# Substitutions in a minibinder against a bacterial nucleotidyl transferase domain protein

The target is a bacterial polymerase nucleotidyl transferase domain-containing protein.

Target sequence: MLDLRPKDLTLLHDLIARHLPPAVAVWAYGSRVNGDAHDGSDLDVVLRGPDLQALPTGVASRFREALTDSNLPIFVDVHDWALLPASFHPRILTRYEVVRPGLAEAVAA

Starting binder sequence: SEEELKLLKKFKLEMFELGEWLVQQAMEGNEDAEEDLENAFSSVMSAFKEKGSPEVRAVIEKVGKERAAFFKELIKEALEEAKNQ

Backbone model:
Amino acid sequence: MLDLRPKDLTLLHDLIARHLPPAVAVWAYGSRVNGDAHDGSDLDVVLRGPDLQALPTGVASRFREALTDSNLPIFVDVHDWALLPASFHPRILTRYEVVRPGLAEAVAA
Amino acid sequence: SEEELKLLKKFKLEMFELGEWLVQQAMEGNEDAEEDLENAFSSVMSAFKEKGSPEVRAVIEKVGKERAAFFKELIKEALEEAKNQ
């Protein structure tokens, strides 16, 4: 379960909808998923684009700026799955929560 | 305060963007990425410390060290991956 206040989760969903194309999946991982978080913990997020390819230039950075400028009381660490070293992927796959499925994930479900 | 929270969020964003860019440099085979990280992070931390109170400067120091350690590990992983390309 994702450890966020309901109003922060609502704001996060709104920011995702406004700033990320619908094909982009958003997964949460790290302390807020593992049960190790405190109130000040960052939220770790990874973006997964179509066919797991890198997002177009500027998409992730604009989303990070929107999160930073928002009323969220915490920082959100946003990675692009395709830009991480492959050795990092198992760390995420061990335990994650789907914040928003992408088109491929929604079809497979 | 709200001003201090905004400053810290901007600091974290700049550290993250810089760290991610350096991980990409390492993925492309830049063997100097770890040294570049240390130099670049030091510059960003100094700039943000000038804007903060003693309490905020302590937080910047702590967060900066944590982010440096995180991105150093990612750079090592990226360099290994580049070596195997």

All structures and effects on binding described here are computer predictions, not measurements.

## p.Glu20Asp

Problem: What happens when p.Glu20Asp shortens an acidic side chain in helix 1 of the starting binder?

Solution: Predicted binding is essentially unchanged. Either acid forms a salt bridge with target Arg64, suggesting that charge matters more here than length. Binder Val23 loses contact with target Pro85 at no evident cost. The starting design remains the running best.

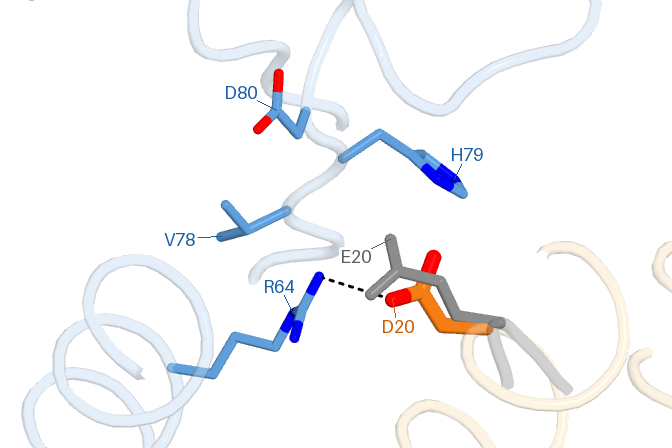
Close-up of p.Glu20Asp, with the old side chain gray, the new one orange and target Arg64, Val78, His79 and Asp80 blue. Dashes in these pictures mark polar contacts in a single prediction; the discussion ignores those that don't recur across predictions.

## p.Lys9Arg and p.Glu20Lys

Problem: How does a mutant with p.Lys9Arg and p.Glu20Lys, both in helix 1, fare?

Solution: Predicted binding is far weaker. Originally, binder Lys9 hydrogen-bonds to the backbone of target Thr68, Ser70 and Leu72, while binder Glu20 pairs with target Arg64. The mutant cannot be placed reliably on the target, so its contacts are unknown. Repulsion between the new lysine and target Arg64 is plausible, but either substitution could be responsible.

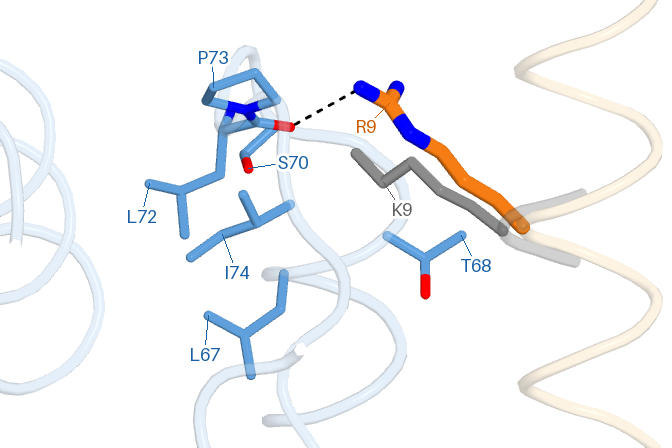
The p.Lys9Arg site, with target residues including Thr68, Ser70 and Leu72.

## p.Asp36Glu

Problem: Does lengthening an acid in helix 2 through p.Asp36Glu make a difference?

Solution: Predicted binding stays about the same. Neither side chain makes a lasting contact with the target, which probably explains the tolerance. Binder Leu5 picks up a contact with target Pro73 without clear benefit, and the substitution is not kept.

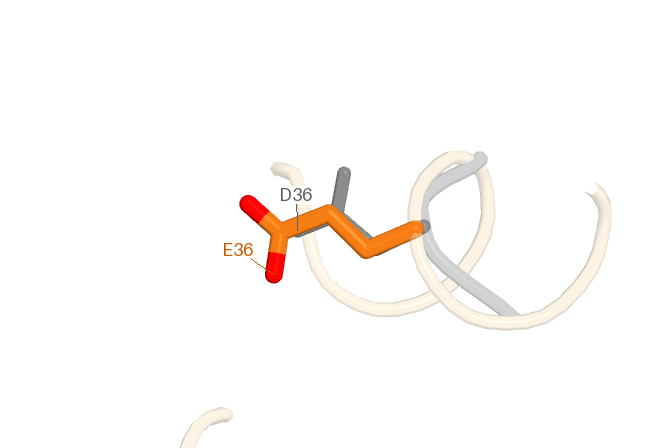
The p.Asp36Glu site, with no target residue near enough to draw.

## p.Gln24Phe and p.Phe70Arg

Problem: What follows from combining p.Gln24Phe in helix 1 with p.Phe70Arg in helix 3?

Solution: The pair is predicted to weaken binding. Binder Gln24 rests against target Leu83 and hydrogen-bonds to its backbone, whereas phenylalanine does neither. At binder position 70, aromatic packing against target His79 and Phe88 gives way to salt bridges with target Asp44 and Asp77. The new charge pairs apparently do not repay the combined losses.

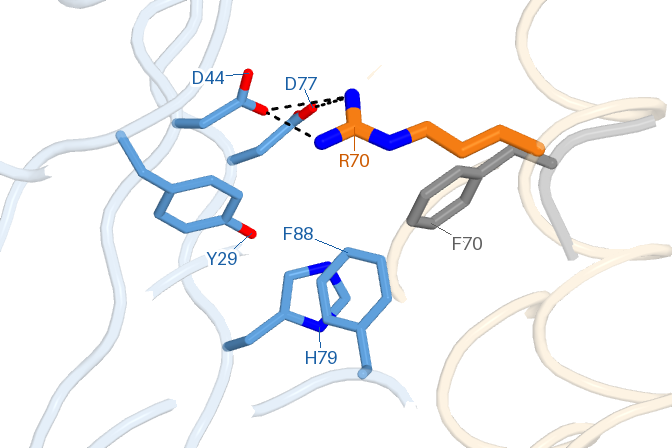
View of p.Phe70Arg with target Tyr29, Asp44, Asp77, His79 and Phe88.

## p.Val23Tyr

Problem: How does helix 1 respond when p.Val23Tyr replaces a small branched side chain with an aromatic ring?

Solution: Predicted binding is greatly reduced. Tyrosine keeps valine's contact with target Pro85 and adds packing and a backbone hydrogen bond with target Leu83. However, binder Gln24 loses its own bond to that backbone, binder Glu17 its salt bridge to target Arg64, and binder Leu13 its contact with target Phe75. The bulky ring may shift the whole helix.

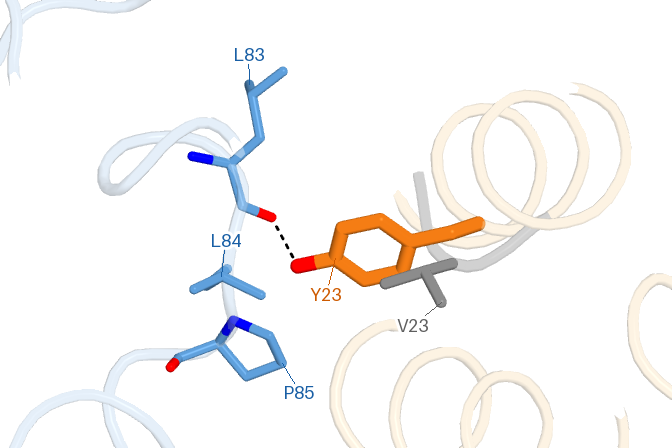
View of p.Val23Tyr beside target Leu83, Leu84 and Pro85.

## p.Phe16Lys and p.Gln24Ala

Problem: What is the effect of p.Phe16Lys together with p.Gln24Ala in helix 1?

Solution: This mutant underperforms the running best in silico. Binder Phe16 lies against target Arg64, Asp77, Val78 and His79. Lysine makes polar bonds to the last three but brings a positive charge close to the arginine. Alanine, meanwhile, gives up binder Gln24's hold on target Leu83. Either change could account for the decline.

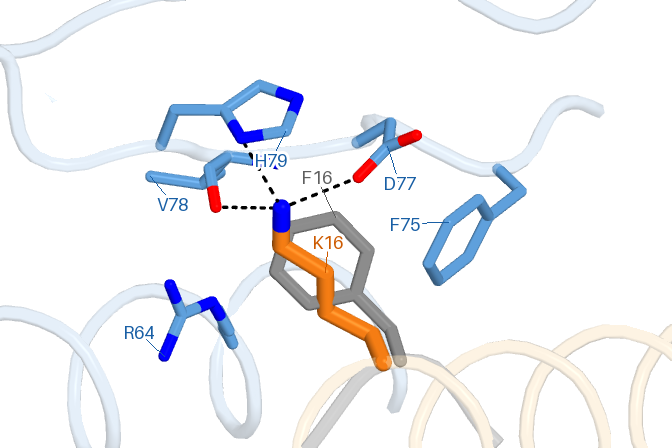
The p.Phe16Lys site among target Arg64, Phe75, Asp77, Val78 and His79.

## p.Met27Val and p.Ala78Leu

Problem: What comes of a shorter side chain in helix 1, p.Met27Val, and a longer one in helix 3, p.Ala78Leu?

Solution: Predicted binding is reduced. Valine loses methionine's contact with target Pro85, while leucine settles against that proline, which alanine only grazes. Binder Phe16 also loses contact with target Asp77 and Val78, so the exchange may disturb how helix 1 sits.

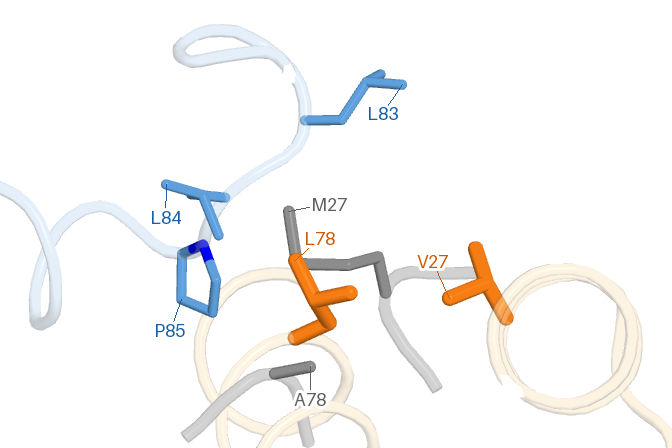
The p.Ala78Leu and p.Met27Val sites near target Leu83, Leu84 and Pro85.

## p.Lys6Gln and p.Phe71His

Problem: How do p.Lys6Gln in helix 1 and p.Phe71His in helix 3 affect the design?

Solution: Predicted binding is much stronger, and this mutant becomes the running best. Binder Gln6 hydrogen-bonds to the backbone of target Thr68, whereas lysine has no stable partner. Binder Leu5, Lys10 and Phe16 gain contacts with target Pro73, Asp69 and Phe75, respectively, although binder Glu20 loses its salt bridge to target Arg64.

Better anchoring of the start of helix 1 is one possible explanation. Neither residue at binder position 71 steadily touches the target, but an indirect contribution cannot be excluded.

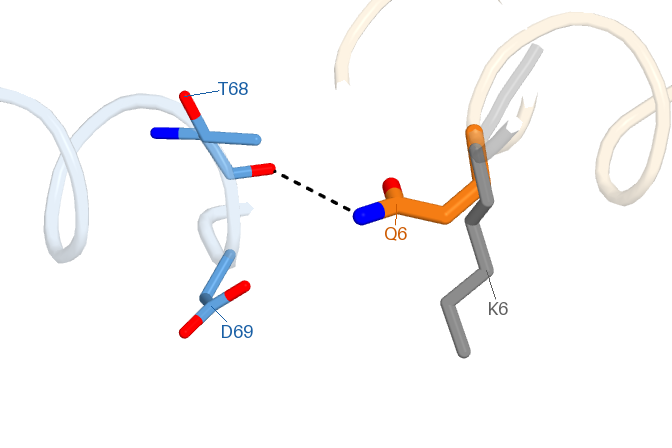
Close-up of p.Lys6Gln with target Thr68 and Asp69.

## p.Phe16Leu

Problem: What happens when p.Phe16Leu trades a ring in helix 1 for a smaller hydrophobic group?

Solution: Predicted binding is improved, and the substitution joins the running best. Leucine retains the ring's contacts with target Arg64, Phe75, Asp77 and His79, giving up Val78. Binder Glu20 exchanges a hydrogen bond to target His79 for a salt bridge with target Arg64, and binder Glu17 gains a hydrogen bond to target Ser61. Less bulk may let these neighbouring acids settle more favorably.

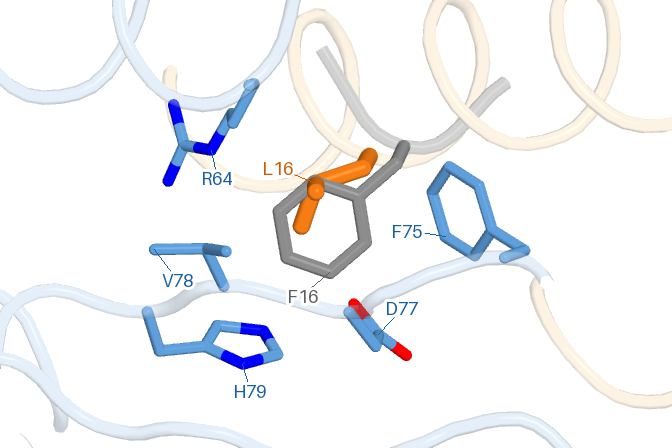
Close-up of p.Phe16Leu with target Arg64, Phe75, Asp77, Val78 and His79.

## p.Arg67Pro and p.Glu81Asp

Problem: How does the design fare with p.Arg67Pro and p.Glu81Asp in helix 3?

Solution: Together they are predicted to weaken binding. Proline removes binder Arg67's salt bridges with target Asp42 and Asp77 and its contact with target Phe75, and may also distort the helix. Binder Asp81 hydrogen-bonds to target Ser87 but lacks glutamate's contacts with target Pro85 and Ala86. The two effects cannot be separated.

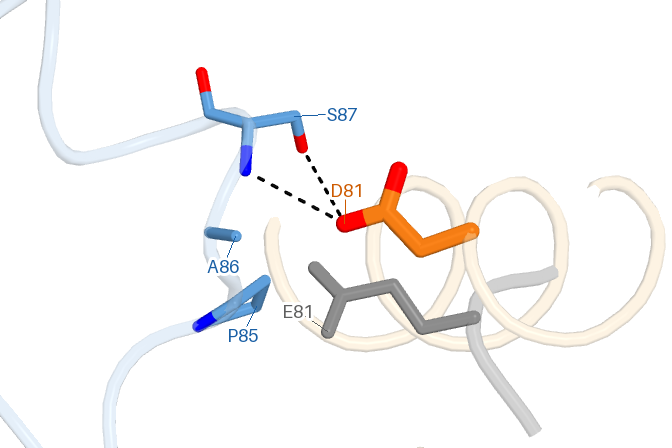
The p.Glu81Asp site beside target Pro85, Ala86 and Ser87.

## p.Glu20Phe

Problem: What does p.Glu20Phe, an aromatic ring in place of an acid in helix 1, do?

Solution: Predicted binding is weaker. Phenylalanine still touches target Leu83 but cannot form glutamate's salt bridge with target Arg64. Binder Glu17, Gln24 and Phe70 lose some packing too. Since aspartate is tolerated in the starting design, this position appears to prefer a modestly sized acid.

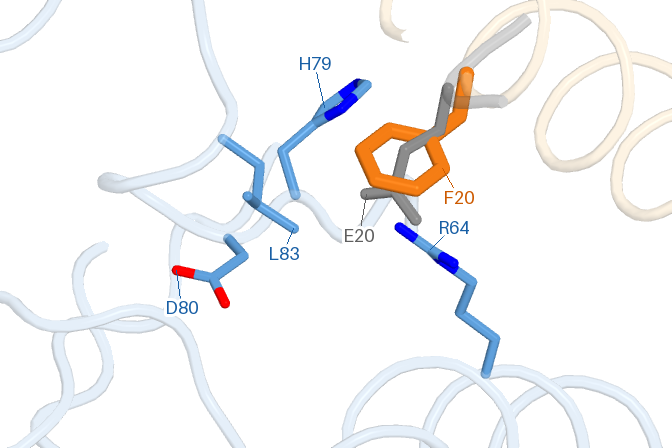
View of p.Glu20Phe with target Arg64, His79, Asp80 and Leu83.

## p.Met27Lys

Problem: Does adding a positive charge to helix 1 with p.Met27Lys matter?

Solution: There is little change in predicted binding. Methionine only brushes target Pro85 in the running best, whereas lysine hydrogen-bonds to the backbone of target Ala82 and Leu84. Binder Glu81 loses contacts with target Ala86 and Ser87, perhaps cancelling the gain. Methionine stays.

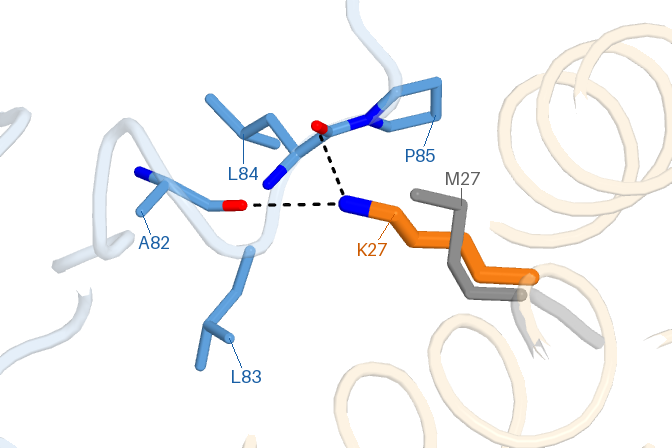
The p.Met27Lys site with target Ala82, Leu83, Leu84 and Pro85.

## p.Lys62Ala and p.Glu77Met

Problem: What if p.Lys62Ala and p.Glu77Met remove opposite charges from helix 3?

Solution: Predicted binding is about level with the running best, and neither is kept. Binder position 62 has no persistent target contact either way. At binder position 77, methionine still touches target Pro85 and trades polar bonds with target Ser87 and Arg91 for packing against target Phe88. Binder Glu73 takes over the pairing with that arginine.

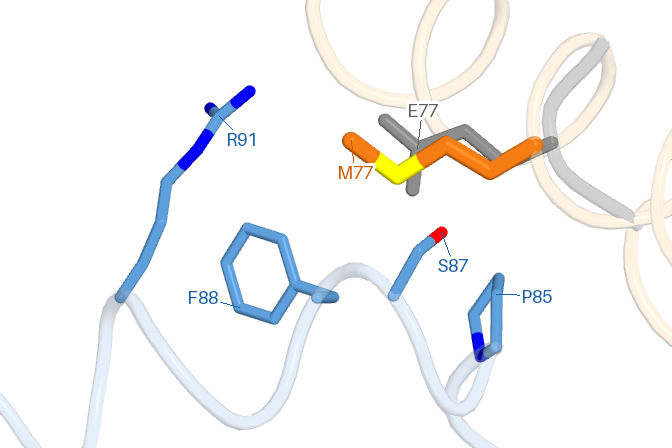
Close-up of p.Glu77Met with target Pro85, Ser87, Phe88 and Arg91.

## p.Gln6Lys and p.Leu16Phe

Problem: What results when p.Gln6Lys and p.Leu16Phe restore the original helix 1, leaving binder His71 in place?

Solution: The mutant underperforms in silico. Binder position 6 loses its hydrogen bond to target Thr68. Phenylalanine regains target Val78, but binder Glu17 loses its hydrogen bond to target Ser61 and binder Glu20 its salt bridge to target Arg64. On its own, then, p.Phe71His does not match the running best.

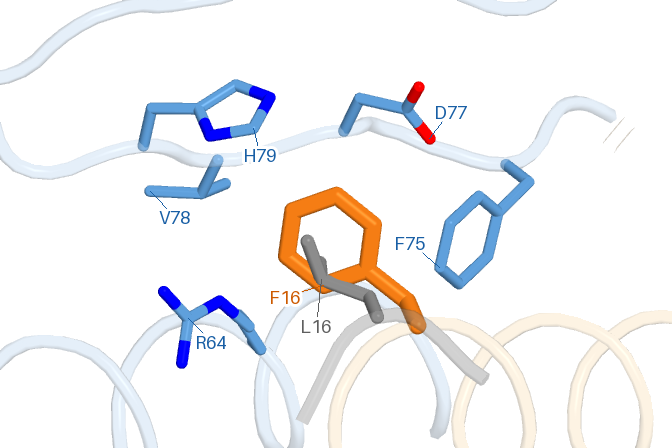
View of p.Leu16Phe among target Arg64, Phe75, Asp77, Val78 and His79.

## p.Arg67Lys

Problem: How does exchanging one basic residue for another in helix 3, p.Arg67Lys, turn out?

Solution: Predicted binding is effectively unchanged, and arginine is retained. Lysine preserves the salt bridges with target Asp42 and Asp77 while losing contact with target Phe75. Positive charge seems to be the main requirement opposite these acids.

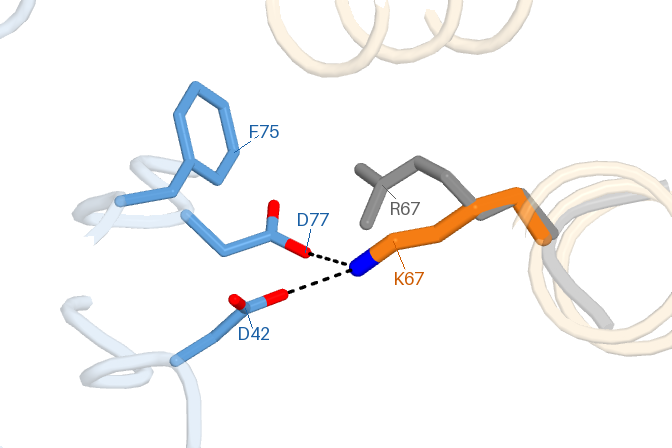
The p.Arg67Lys site with target Asp42, Phe75 and Asp77.

## p.Glu77Leu

Problem: What is the effect of making a helix 3 position hydrophobic with p.Glu77Leu?

Solution: The mutant performs much like the running best in silico and is not adopted. Leucine lies against target Pro85 and Phe88, giving up glutamate's hydrogen bond to target Ser87 and salt bridge to target Arg91. Nonpolar packing and polar bonding appear to serve this mixed surface about equally.

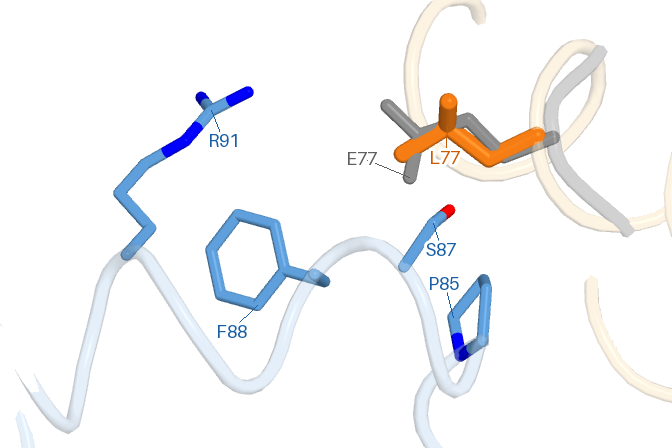
View of p.Glu77Leu with target Pro85, Ser87, Phe88 and Arg91.

## p.Trp21Lys and p.Glu77Leu

Problem: What happens when p.Trp21Lys in helix 1 accompanies p.Glu77Leu?

Solution: Predicted binding again holds roughly steady, so the running best stands. Leucine makes the same trade of polar bonds for contact with target Phe88. Neither tryptophan nor lysine at binder position 21 consistently reaches the target, which may be why so drastic a chemical change is tolerated.

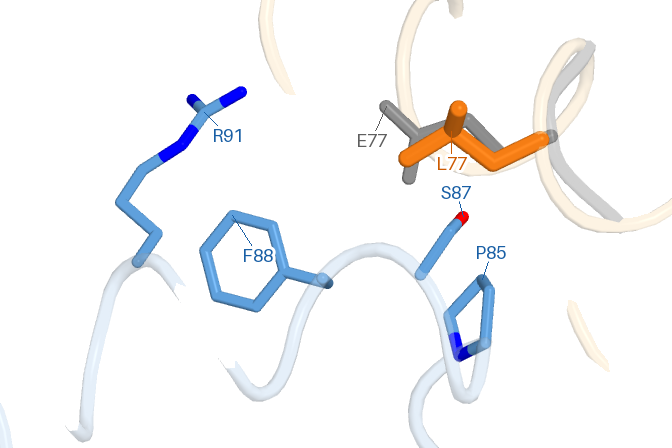
The p.Glu77Leu site in this double mutant, with target Pro85, Ser87, Phe88 and Arg91.

## p.Glu17Arg and p.Glu20Lys

Problem: How do the helix 1 charge reversals p.Glu17Arg and p.Glu20Lys affect the design?

Solution: They are predicted to weaken binding sharply. Both binder glutamates form salt bridges with target Arg64, and Glu17 also hydrogen-bonds to target Ser61. The new arginine finds no stable partner, and the lysine merely rests against target Arg64. Replacing the acids around that positive residue with bases is the likely cause.

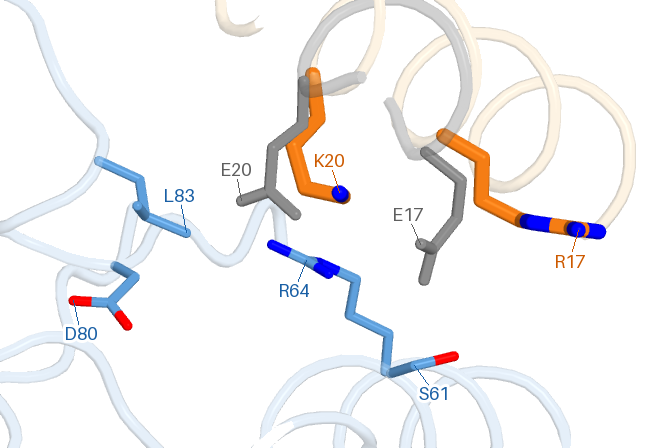
The p.Glu17Arg and p.Glu20Lys sites with target Ser61, Arg64, Asp80 and Leu83.

## p.Leu13His and p.Glu20Trp

Problem: What comes of introducing rings into helix 1 through p.Leu13His and p.Glu20Trp?

Solution: Predicted binding is severely reduced. Histidine keeps leucine's contacts with target Arg64, Glu65 and Thr68 and adds a hydrogen bond to the threonine. Tryptophan lies against target His79 and Leu83 but forfeits the salt bridge to target Arg64. That loss echoes p.Glu20Phe, although placing a polar histidine in leucine's packed site may also be costly.

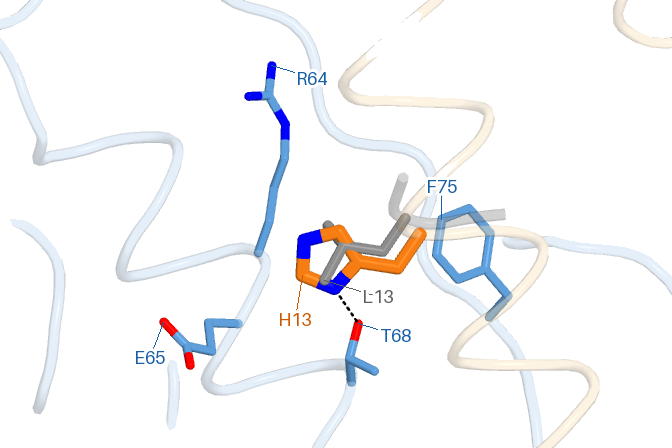
Close-up of p.Leu13His with target Arg64, Glu65, Thr68 and Phe75.

## The final design

The best design overall carries p.Lys6Gln, p.Phe16Leu and p.Phe71His. Its interface is modelled with confidence, and its predicted binding is much stronger than that of the starting binder.

Final binder sequence: SEEELQLLKKFKLEMLELGEWLVQQAMEGNEDAEEDLENAFSSVMSAFKEKGSPEVRAVIEKVGKERAAFHKELIKEALEEAKNQ

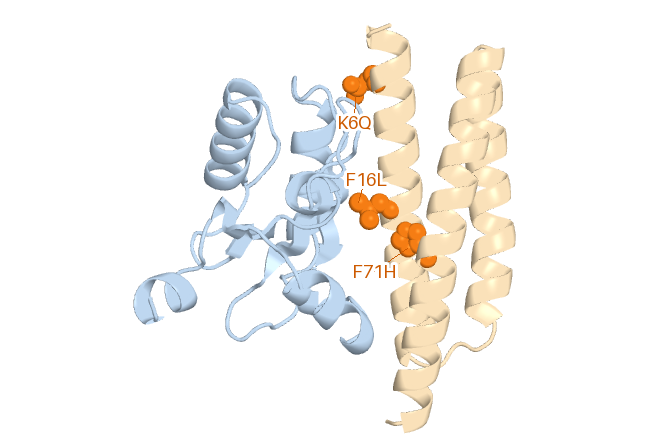
The whole final complex, with the target pale blue, the binder pale orange and side chains that differ from the start as orange spheres.

## What this target wants from a binder

The predictions favor an interface carried by binder helices 1 and 3. Early in helix 1, the hydrogen-bond donors Gln6 and Lys9 meet the target backbone around Thr68, while binder Lys10 and Lys12 pair with target Asp69 and Asp42. Medium-sized hydrophobic residues suit binder positions 13 and 16, with leucine preferred over phenylalanine at 16. Acids at binder positions 17 and 20 complement target Arg64. A compact Val23 and a hydrogen-bonding Gln24 on the binder fit target Pro85 and Leu83.

In helix 3, the predictions favor arginine or lysine at position 67, facing target Asp42 and Asp77. Binder Phe70 and Leu74 supply hydrophobic packing around target Phe88, and binder Glu81 reaches the backbone of target Ala86 and Ser87. Binder position 77 accepts either glutamate or a nonpolar side chain.

The clearest things to avoid in the binder are positive charges facing target Arg64 and bulky rings at positions 20 and 23. Proline at 67, arginine at 70 and the loss of Gln24 also look unfavorable, though each appears only alongside another substitution. A new local contact often brings no predicted gain when contacts elsewhere are lost with it.